The target is the sulfur carrier subunit of molybdopterin synthase from Neptunomonas, a small protein that delivers sulfur for making the molybdenum cofactor. The site spans a face of its beta sheet and the neighboring loops, where exposed hydrophobic side chains lie among polar and charged ones.

Target sequence: MIQLVFFASVREQLGRSEYQVAHCGGITVDELLTLVAQELGENAANLFADANLLVAINQEMAARTDKVNDSDEVAVFPPVTGG

The binder is an antibody Fv, starting from: VH: QVQLVQSGAEVKKPGESLKISCKGSGYTSTVPFQGWVRQKPGKGLEWVGIIIIEFGDPRYSPSFQGLVTFSADKSSSTAYLQWSSLQASDTAIYYCARNAGKKRVKGLAVWGQGTTVTVSS VL: QSVLTQPPSASGTPGQRVTISCSGGSSNIGINRVNWYQQLPATAPKLLIYNNDQRPSGVSDRFSGSKSGTSASLAISGLQSVDEADYFCAARGGSPGGILFGGGTKLTVL

Residues are numbered sequentially along each chain, without an antibody numbering scheme. All structures and binding effects here are model predictions, so experiments might show something different. Each design changes the template, meaning the best design up to that point, and is compared with it.

What happens with heavy-chain p.Asp57Leu? Predicted affinity decreases sharply. In the template, this CDR-H2 aspartate forms a salt bridge with target Arg11 and lies against Ala8, hydrogen bonding to its backbone. Leucine has a similar branched shape but can make neither polar interaction. The variant cannot be placed reliably on the target, so blaming those missing bonds is an inference from the template.

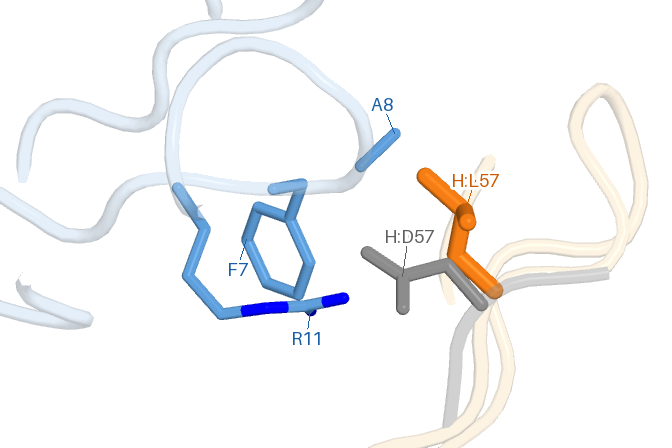
Heavy-chain p.Asp57Leu laid onto the template's pose near target Phe7, Ala8 and Arg11, with the old side chain gray, the new one orange and target residues blue. Here and below, any dashes link polar atoms that lie close in one sampled model; the discussion ignores those that don't recur across predictions.

How does heavy-chain p.Phe33Thr fare? It is predicted to weaken binding greatly. The CDR-H1 phenylalanine rests against target Phe7, Ala56, Gln59 and Phe77, a patch with aromatic rings well suited to another ring. Threonine is much smaller and partly polar, and probably cannot cover this surface, although the variant's binding position is too uncertain to show it.

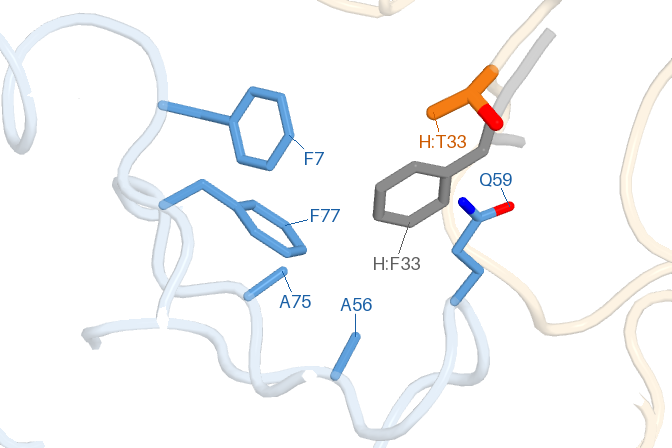
Heavy-chain p.Phe33Thr with target Phe7, Ala56, Gln59, Ala75 and Phe77.

What about heavy-chain p.Arg104Gly, in CDR-H3? The change is predicted to be neutral. Arginine forms a salt bridge with target Asp72, whereas glycine only grazes Glu60. Salt bridges exposed to water often contribute little, because both charges are already well solvated apart, and that may apply here. The template keeps its arginine.

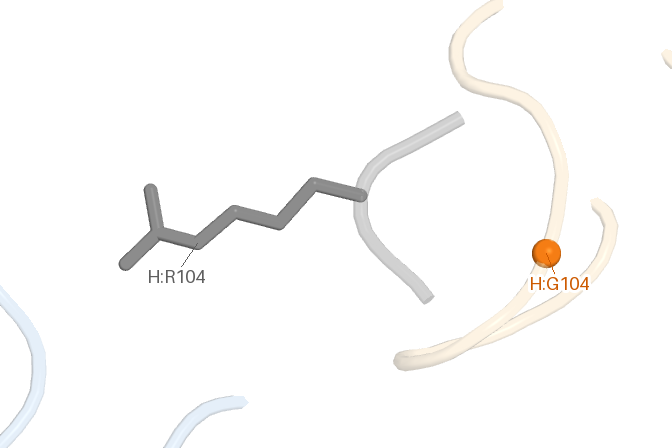
Heavy-chain p.Arg104Gly, with the old binder laid onto the new pose and no target residue close enough to draw.

What does heavy-chain p.Asp57Thr do? It comes out far behind in the prediction, with no dependable placement on the target. Threonine can hydrogen bond, but it is shorter than aspartate and has no charge to pair with target Arg11. Polarity alone seems insufficient to replace the carboxylate's hold on that residue and the Ala8 backbone.

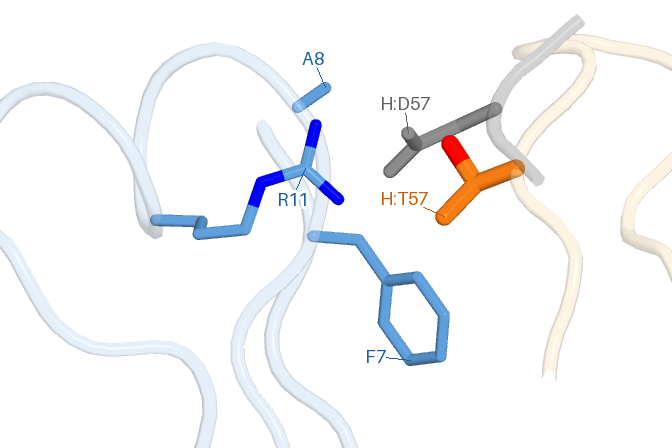
Heavy-chain p.Asp57Thr with target Phe7, Ala8 and Arg11.

Moving to CDR-L3, how does light-chain p.Gly97Leu compare? It is predicted to strengthen binding. Glycine only skims target Val5, Gln59 and Glu73. Leucine settles against Val5, Phe7 and Glu73, and its backbone hydrogen bonds to Glu73. Covering this largely hydrophobic strand surface plausibly outweighs the contacts lost elsewhere, between light-chain Ile31 and target Met1 and between light-chain Arg92 and target Gln3. This design becomes the template.

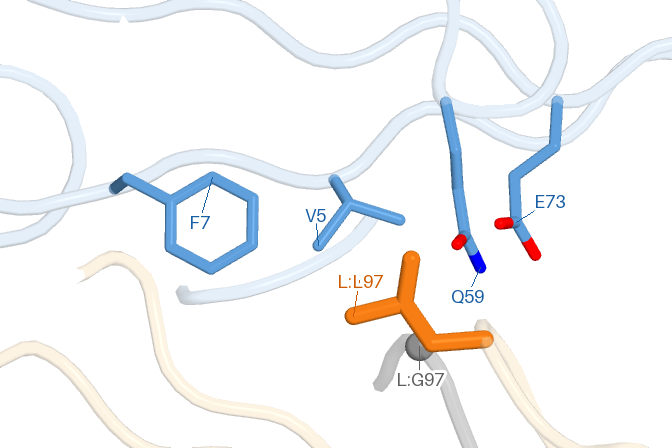
Light-chain p.Gly97Leu with target Val5, Phe7, Gln59 and Glu73.

Does heavy-chain p.Thr30Pro make a difference? Predicted affinity is essentially unchanged. Threonine and proline both make only glancing contact with target Val80 from CDR-H1. Proline restricts the backbone and removes a hydroxyl, but neither seems to matter much at this edge of the interface. Threonine stays.

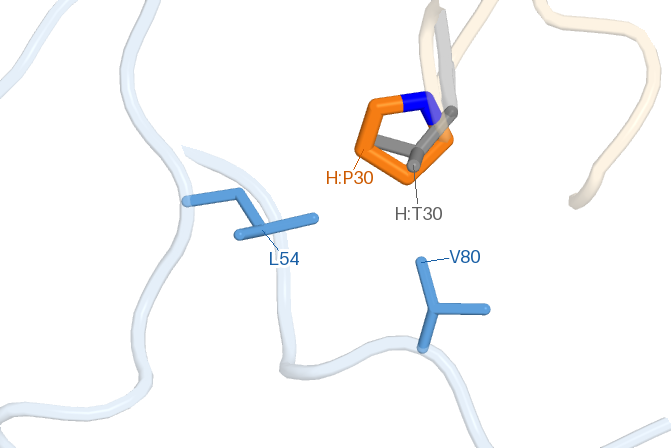
Heavy-chain p.Thr30Pro with target Leu54 and Val80.

And light-chain p.Leu97Phe? It comes out level in the prediction. Phenylalanine preserves leucine's contacts with target Val5, Phe7 and Glu73, including the backbone hydrogen bond, and also reaches Gln59 and Ala75. The wider footprint brings no clear gain, suggesting that leucine already covers the useful surface. The template retains leucine.

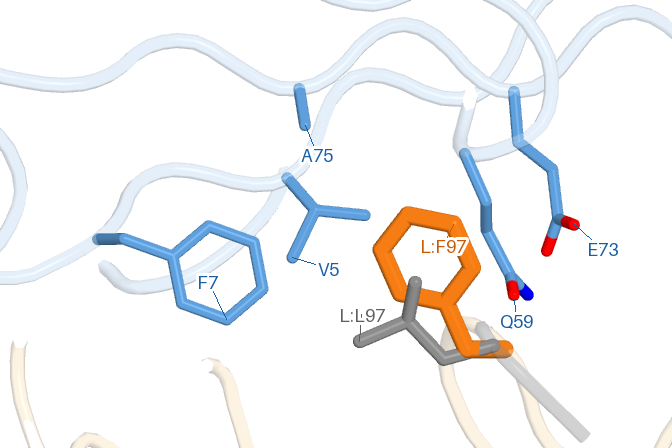
Light-chain p.Leu97Phe with target Val5, Phe7, Gln59, Glu73 and Ala75.

What comes of combining heavy-chain p.Phe33Leu + p.Ile50Gly + p.Asp57Asn? The set is computed to be strongly unfavorable, and the antibody binds in a different pose. Leu33 keeps contact with target Gln59 but loses Phe7, Ala56 and Phe77. Position 50, in CDR-H2, just brushes Gln59 both before and after. Asn57 still touches Phe7, but gives up the bonds to Ala8 and Arg11 and makes a backbone hydrogen bond to Gln59. With the changes made together, the blame cannot be assigned to any one of them.

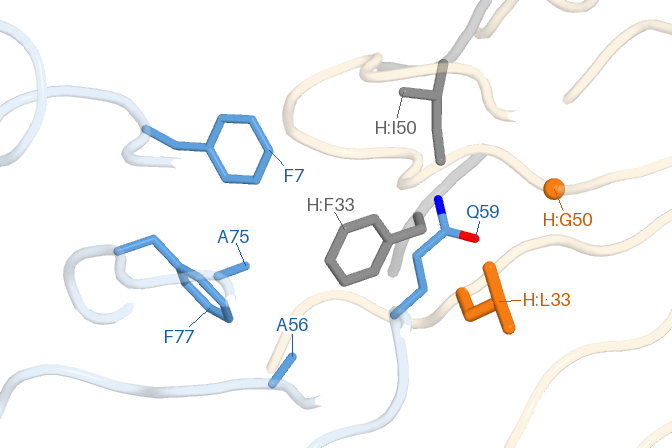
Heavy-chain p.Phe33Leu + p.Ile50Gly with target Phe7, Ala56, Gln59, Ala75 and Phe77.

How does light-chain p.Pro96Lys perform? It is predicted to be highly deleterious. This CDR-L3 proline nestles against target Gln3 and Glu18. Lysine loses that fit and makes a backbone hydrogen bond to Glu18, with no salt bridge despite the opposite charges. Proline's rigid ring may also hold the loop in shape next to light-chain Leu97, a job a flexible lysine would do poorly.

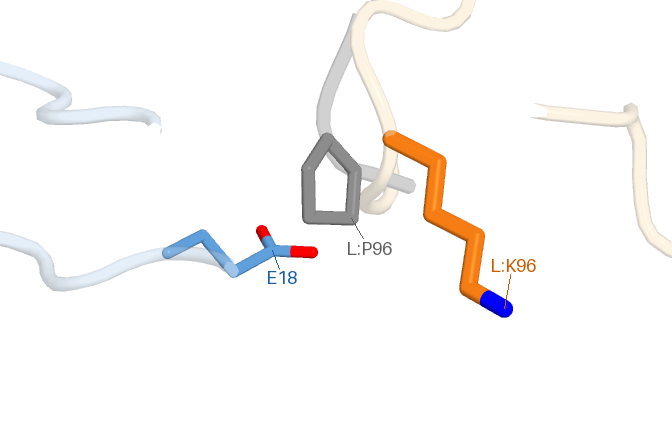
Light-chain p.Pro96Lys near target Glu18, with the old binder laid onto the new pose.

What is the effect of heavy-chain p.Ile52Val? Predicted affinity increases, and the change enters the template. Both side chains sit against target Phe7 and Phe77 from CDR-H2, so the contacts do not explain the gain. Valine is also hydrophobic and beta-branched, but one carbon smaller, and it may simply fit more comfortably beside the rings.

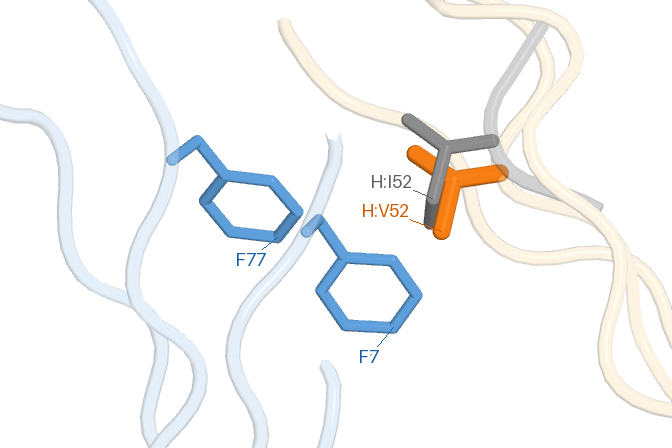
Heavy-chain p.Ile52Val with target Phe7 and Phe77.

Where does heavy-chain p.Asp57Tyr land? It falls far behind in the prediction and adopts a different pose. Tyrosine touches target Phe7, as aspartate does in the current template, but the Ala8 backbone hydrogen bond and the Arg11 salt bridge are gone. An aromatic neighbor for Phe7 appears to be a poor trade for the compact acid.

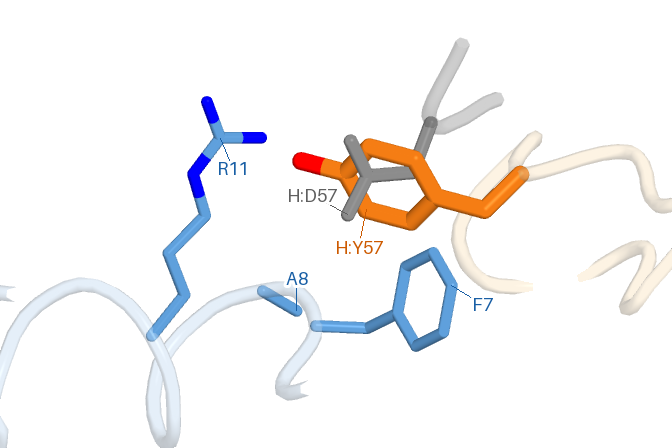
Heavy-chain p.Asp57Tyr with target Phe7, Ala8 and Arg11.

Does light-chain p.Ser95Ile alter the picture? It is predicted to be neutral and is not kept. Neither residue maintains contact with the target from this CDR-L3 position, so the added hydrophobic bulk has nothing to cover. Elsewhere, light-chain Arg92 gains a hydrogen bond to target Asn58, while heavy-chain Lys103 loses touch with target Ala62.

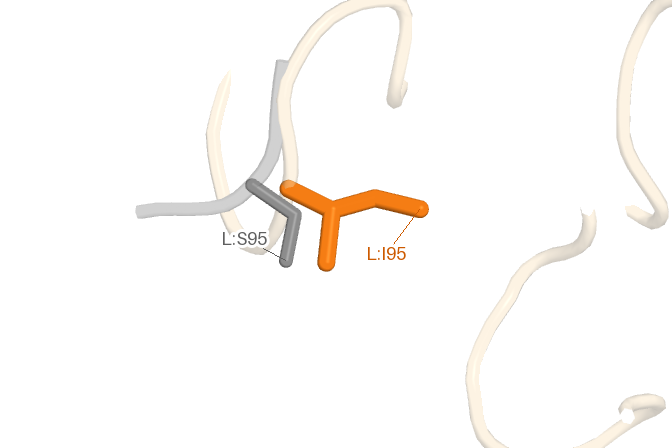
Light-chain p.Ser95Ile, with no target residue close enough to draw.

What follows from heavy-chain p.Glu54Gln? Predicted binding stays about the same. Glutamate and glutamine both lean on target Val80 from CDR-H2, a contact that seems to need no charge. Light-chain Arg33 picks up a hydrogen bond to the target's Asp70 backbone, and heavy-chain Asn99 drops one to the Gln59 backbone. Glutamate remains in the template.

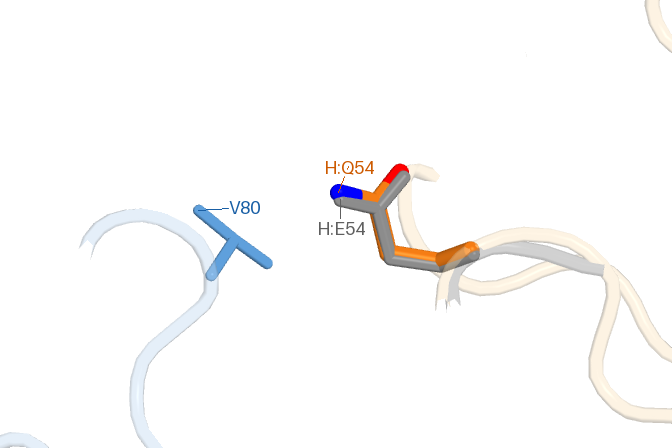
Heavy-chain p.Glu54Gln with target Val80.

How about light-chain p.Leu97Asn? This is predicted to weaken binding. Asparagine only faintly contacts target Val5 and Glu73, losing leucine's contact with Phe7 and the backbone hydrogen bond. New polar links elsewhere do not compensate: heavy-chain Arg59 bonds to the target's Ser17 backbone, and light-chain Arg33 to its Asp70 backbone and Asp72. Taken with glycine, leucine and phenylalanine, the result suggests that position 97 needs both bulk and hydrophobicity.

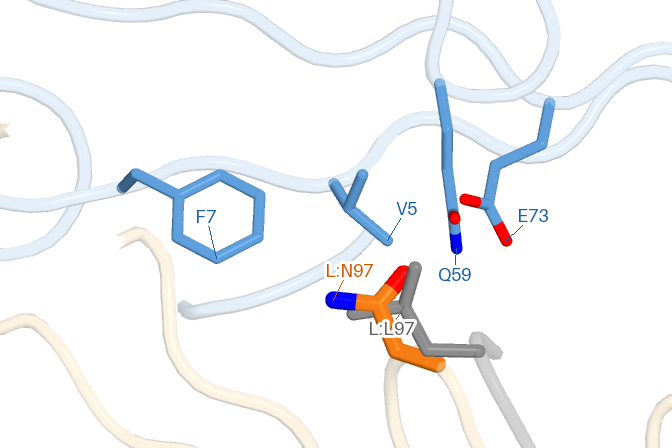
Light-chain p.Leu97Asn with target Val5, Phe7, Gln59 and Glu73.

What does heavy-chain p.Asn99Phe bring? It is computed to be unfavorable. The CDR-H3 asparagine lies against target Gln59 and hydrogen bonds to the backbone of Asn58 and Gln59. Phenylalanine keeps the surface contact but cannot supply those bonds, which probably makes it a poor partner for this polar turn. Heavy-chain Lys103 and Lys106 also lose contact with target Ala62 and Asn58, respectively, although heavy-chain Phe33 gains Ala56 and light-chain Leu97 gains Gln59.

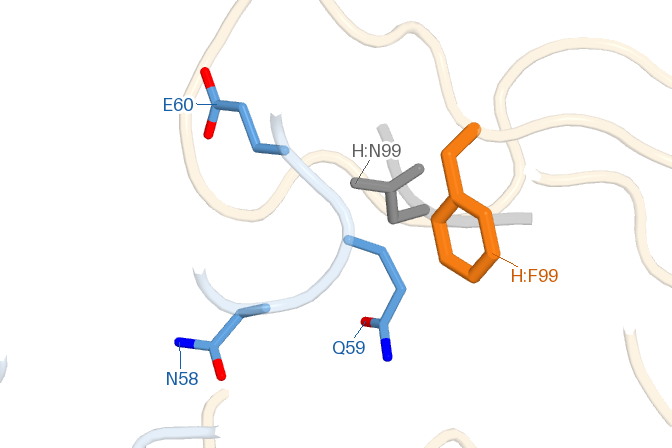
Heavy-chain p.Asn99Phe with target Asn58, Gln59 and Glu60.

What happens with heavy-chain p.Pro32Leu + light-chain p.Arg33His + light-chain p.Gly94Ser? The combination comes out ahead in the prediction and becomes the template. Position 32 in CDR-H1 has no lasting target contact in either form. In CDR-L1, histidine gives up arginine's contact with target Ser71, while the new CDR-L3 serine lightly touches Gln3, which glycine does not. Heavy-chain Thr30 now rests on target Val80, and heavy-chain Asn99 loses its bond to the Gln59 backbone. These small shifts do not clearly explain the gain, and no single change can be credited.

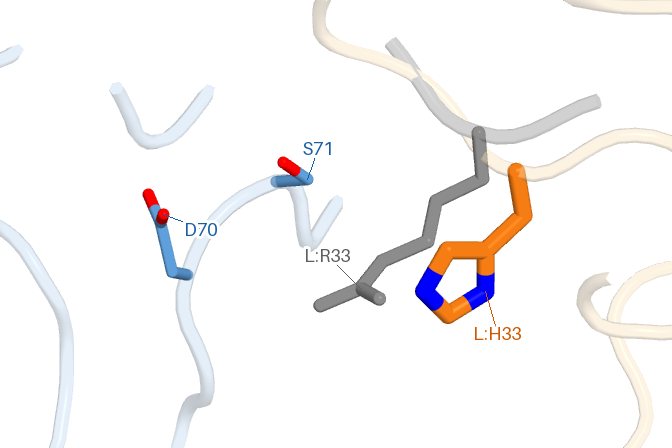
Light-chain p.Arg33His with target Asp70 and Ser71.

How does heavy-chain p.Lys102Thr turn out? Predicted affinity holds steady, and lysine stays. It only brushes target Glu60 from CDR-H3, so its charge seems little used, and threonine is similarly loose against Asn58 and Glu60. Heavy-chain Lys106 gains a hydrogen bond to the target's Ser71 backbone, while heavy-chain Phe55 and Asn99 lose their close fit with target Val80 and Gln59, respectively.

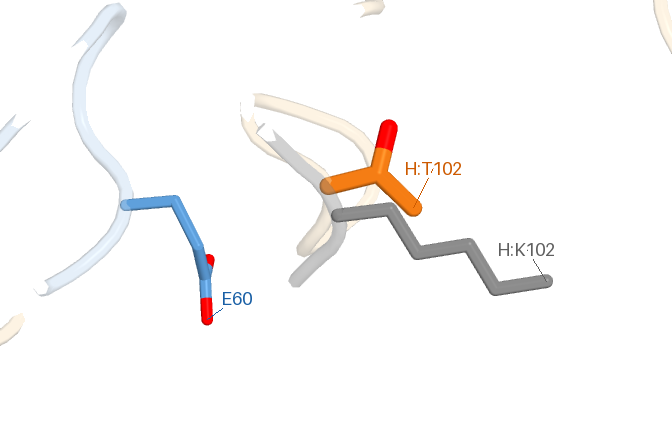
Heavy-chain p.Lys102Thr with target Glu60.

What does heavy-chain p.Asp57Tyr do in the updated template? Predicted affinity drops steeply, and the pose shifts. This time tyrosine lies against target Phe7, Ala8 and Arg11 and hydrogen bonds to Arg11, but it still lacks the salt bridge and the Ala8 backbone bond. Heavy-chain Phe33 loses target Phe7, and heavy-chain Arg59 leaves Arg11 and the Phe6 backbone for a salt bridge with Glu73. Heavy-chain Ile50 and Lys106 gain contact with target Gln59 and Glu60, respectively. The bulky ring seems to find new contacts at the expense of a better arrangement.

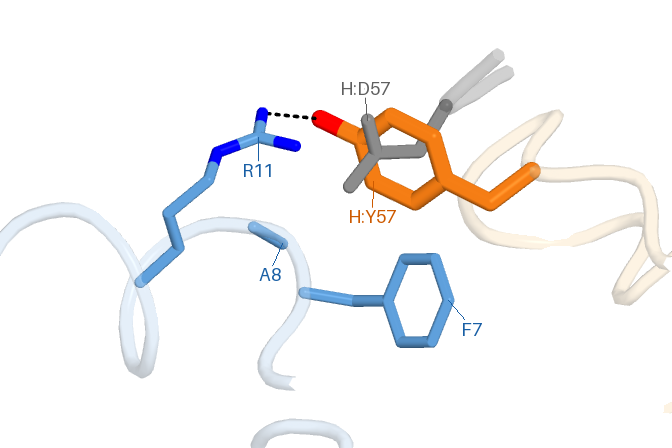
Heavy-chain p.Asp57Tyr in the updated template, with target Phe7, Ala8 and Arg11.

The best design overall carries heavy-chain p.Pro32Leu + p.Ile52Val and light-chain p.Arg33His + p.Gly94Ser + p.Gly97Leu. It comes out far ahead of the starting antibody in the prediction, with a confidently modelled interface.

Its sequence is: VH: QVQLVQSGAEVKKPGESLKISCKGSGYTSTVLFQGWVRQKPGKGLEWVGIIVIEFGDPRYSPSFQGLVTFSADKSSSTAYLQWSSLQASDTAIYYCARNAGKKRVKGLAVWGQGTTVTVSS VL: QSVLTQPPSASGTPGQRVTISCSGGSSNIGINHVNWYQQLPATAPKLLIYNNDQRPSGVSDRFSGSKSGTSASLAISGLQSVDEADYFCAARGSSPLGILFGGGTKLTVL

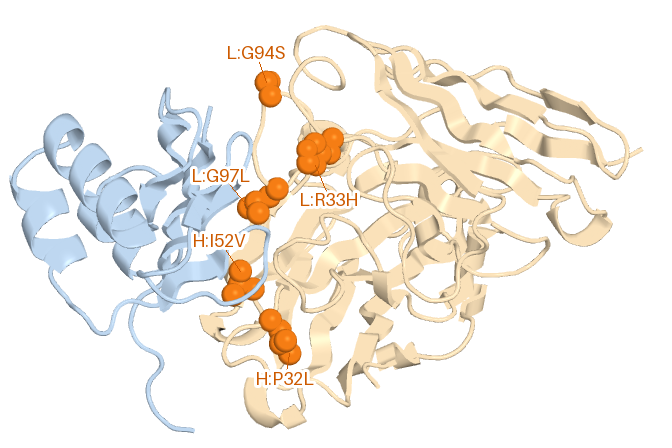
The final complex, with the target pale blue, the binder pale orange and side chains that differ from the start shown as orange spheres.

For this target, the predictions favor hydrophobic cover over Val5, Phe7 and Phe77. That means an aromatic ring at heavy-chain 33, a compact valine at heavy-chain 52, and leucine or phenylalanine at light-chain 97, with light-chain Pro96 preserved beside it. Heavy-chain Phe55 extends the cover toward target Pro78 and Val80, though no design tests it.

Around that patch, the predictions favor small, well-placed polar groups. Heavy-chain Asp57 pairs with target Arg11 and the Ala8 backbone, and every design that replaces it is predicted to bind far more weakly. Heavy-chain Asn99 suits the backbone of the target's turn at Asn58. Heavy-chain 30, 54, 102 and 104 and light-chain 95 tolerate the changes tried, without computed benefit. The moves to avoid are removing the acid at heavy-chain 57, shrinking heavy-chain 33, putting an aromatic ring at heavy-chain 99, swapping light-chain Pro96 for lysine, and leaving light-chain 97 tiny or polar.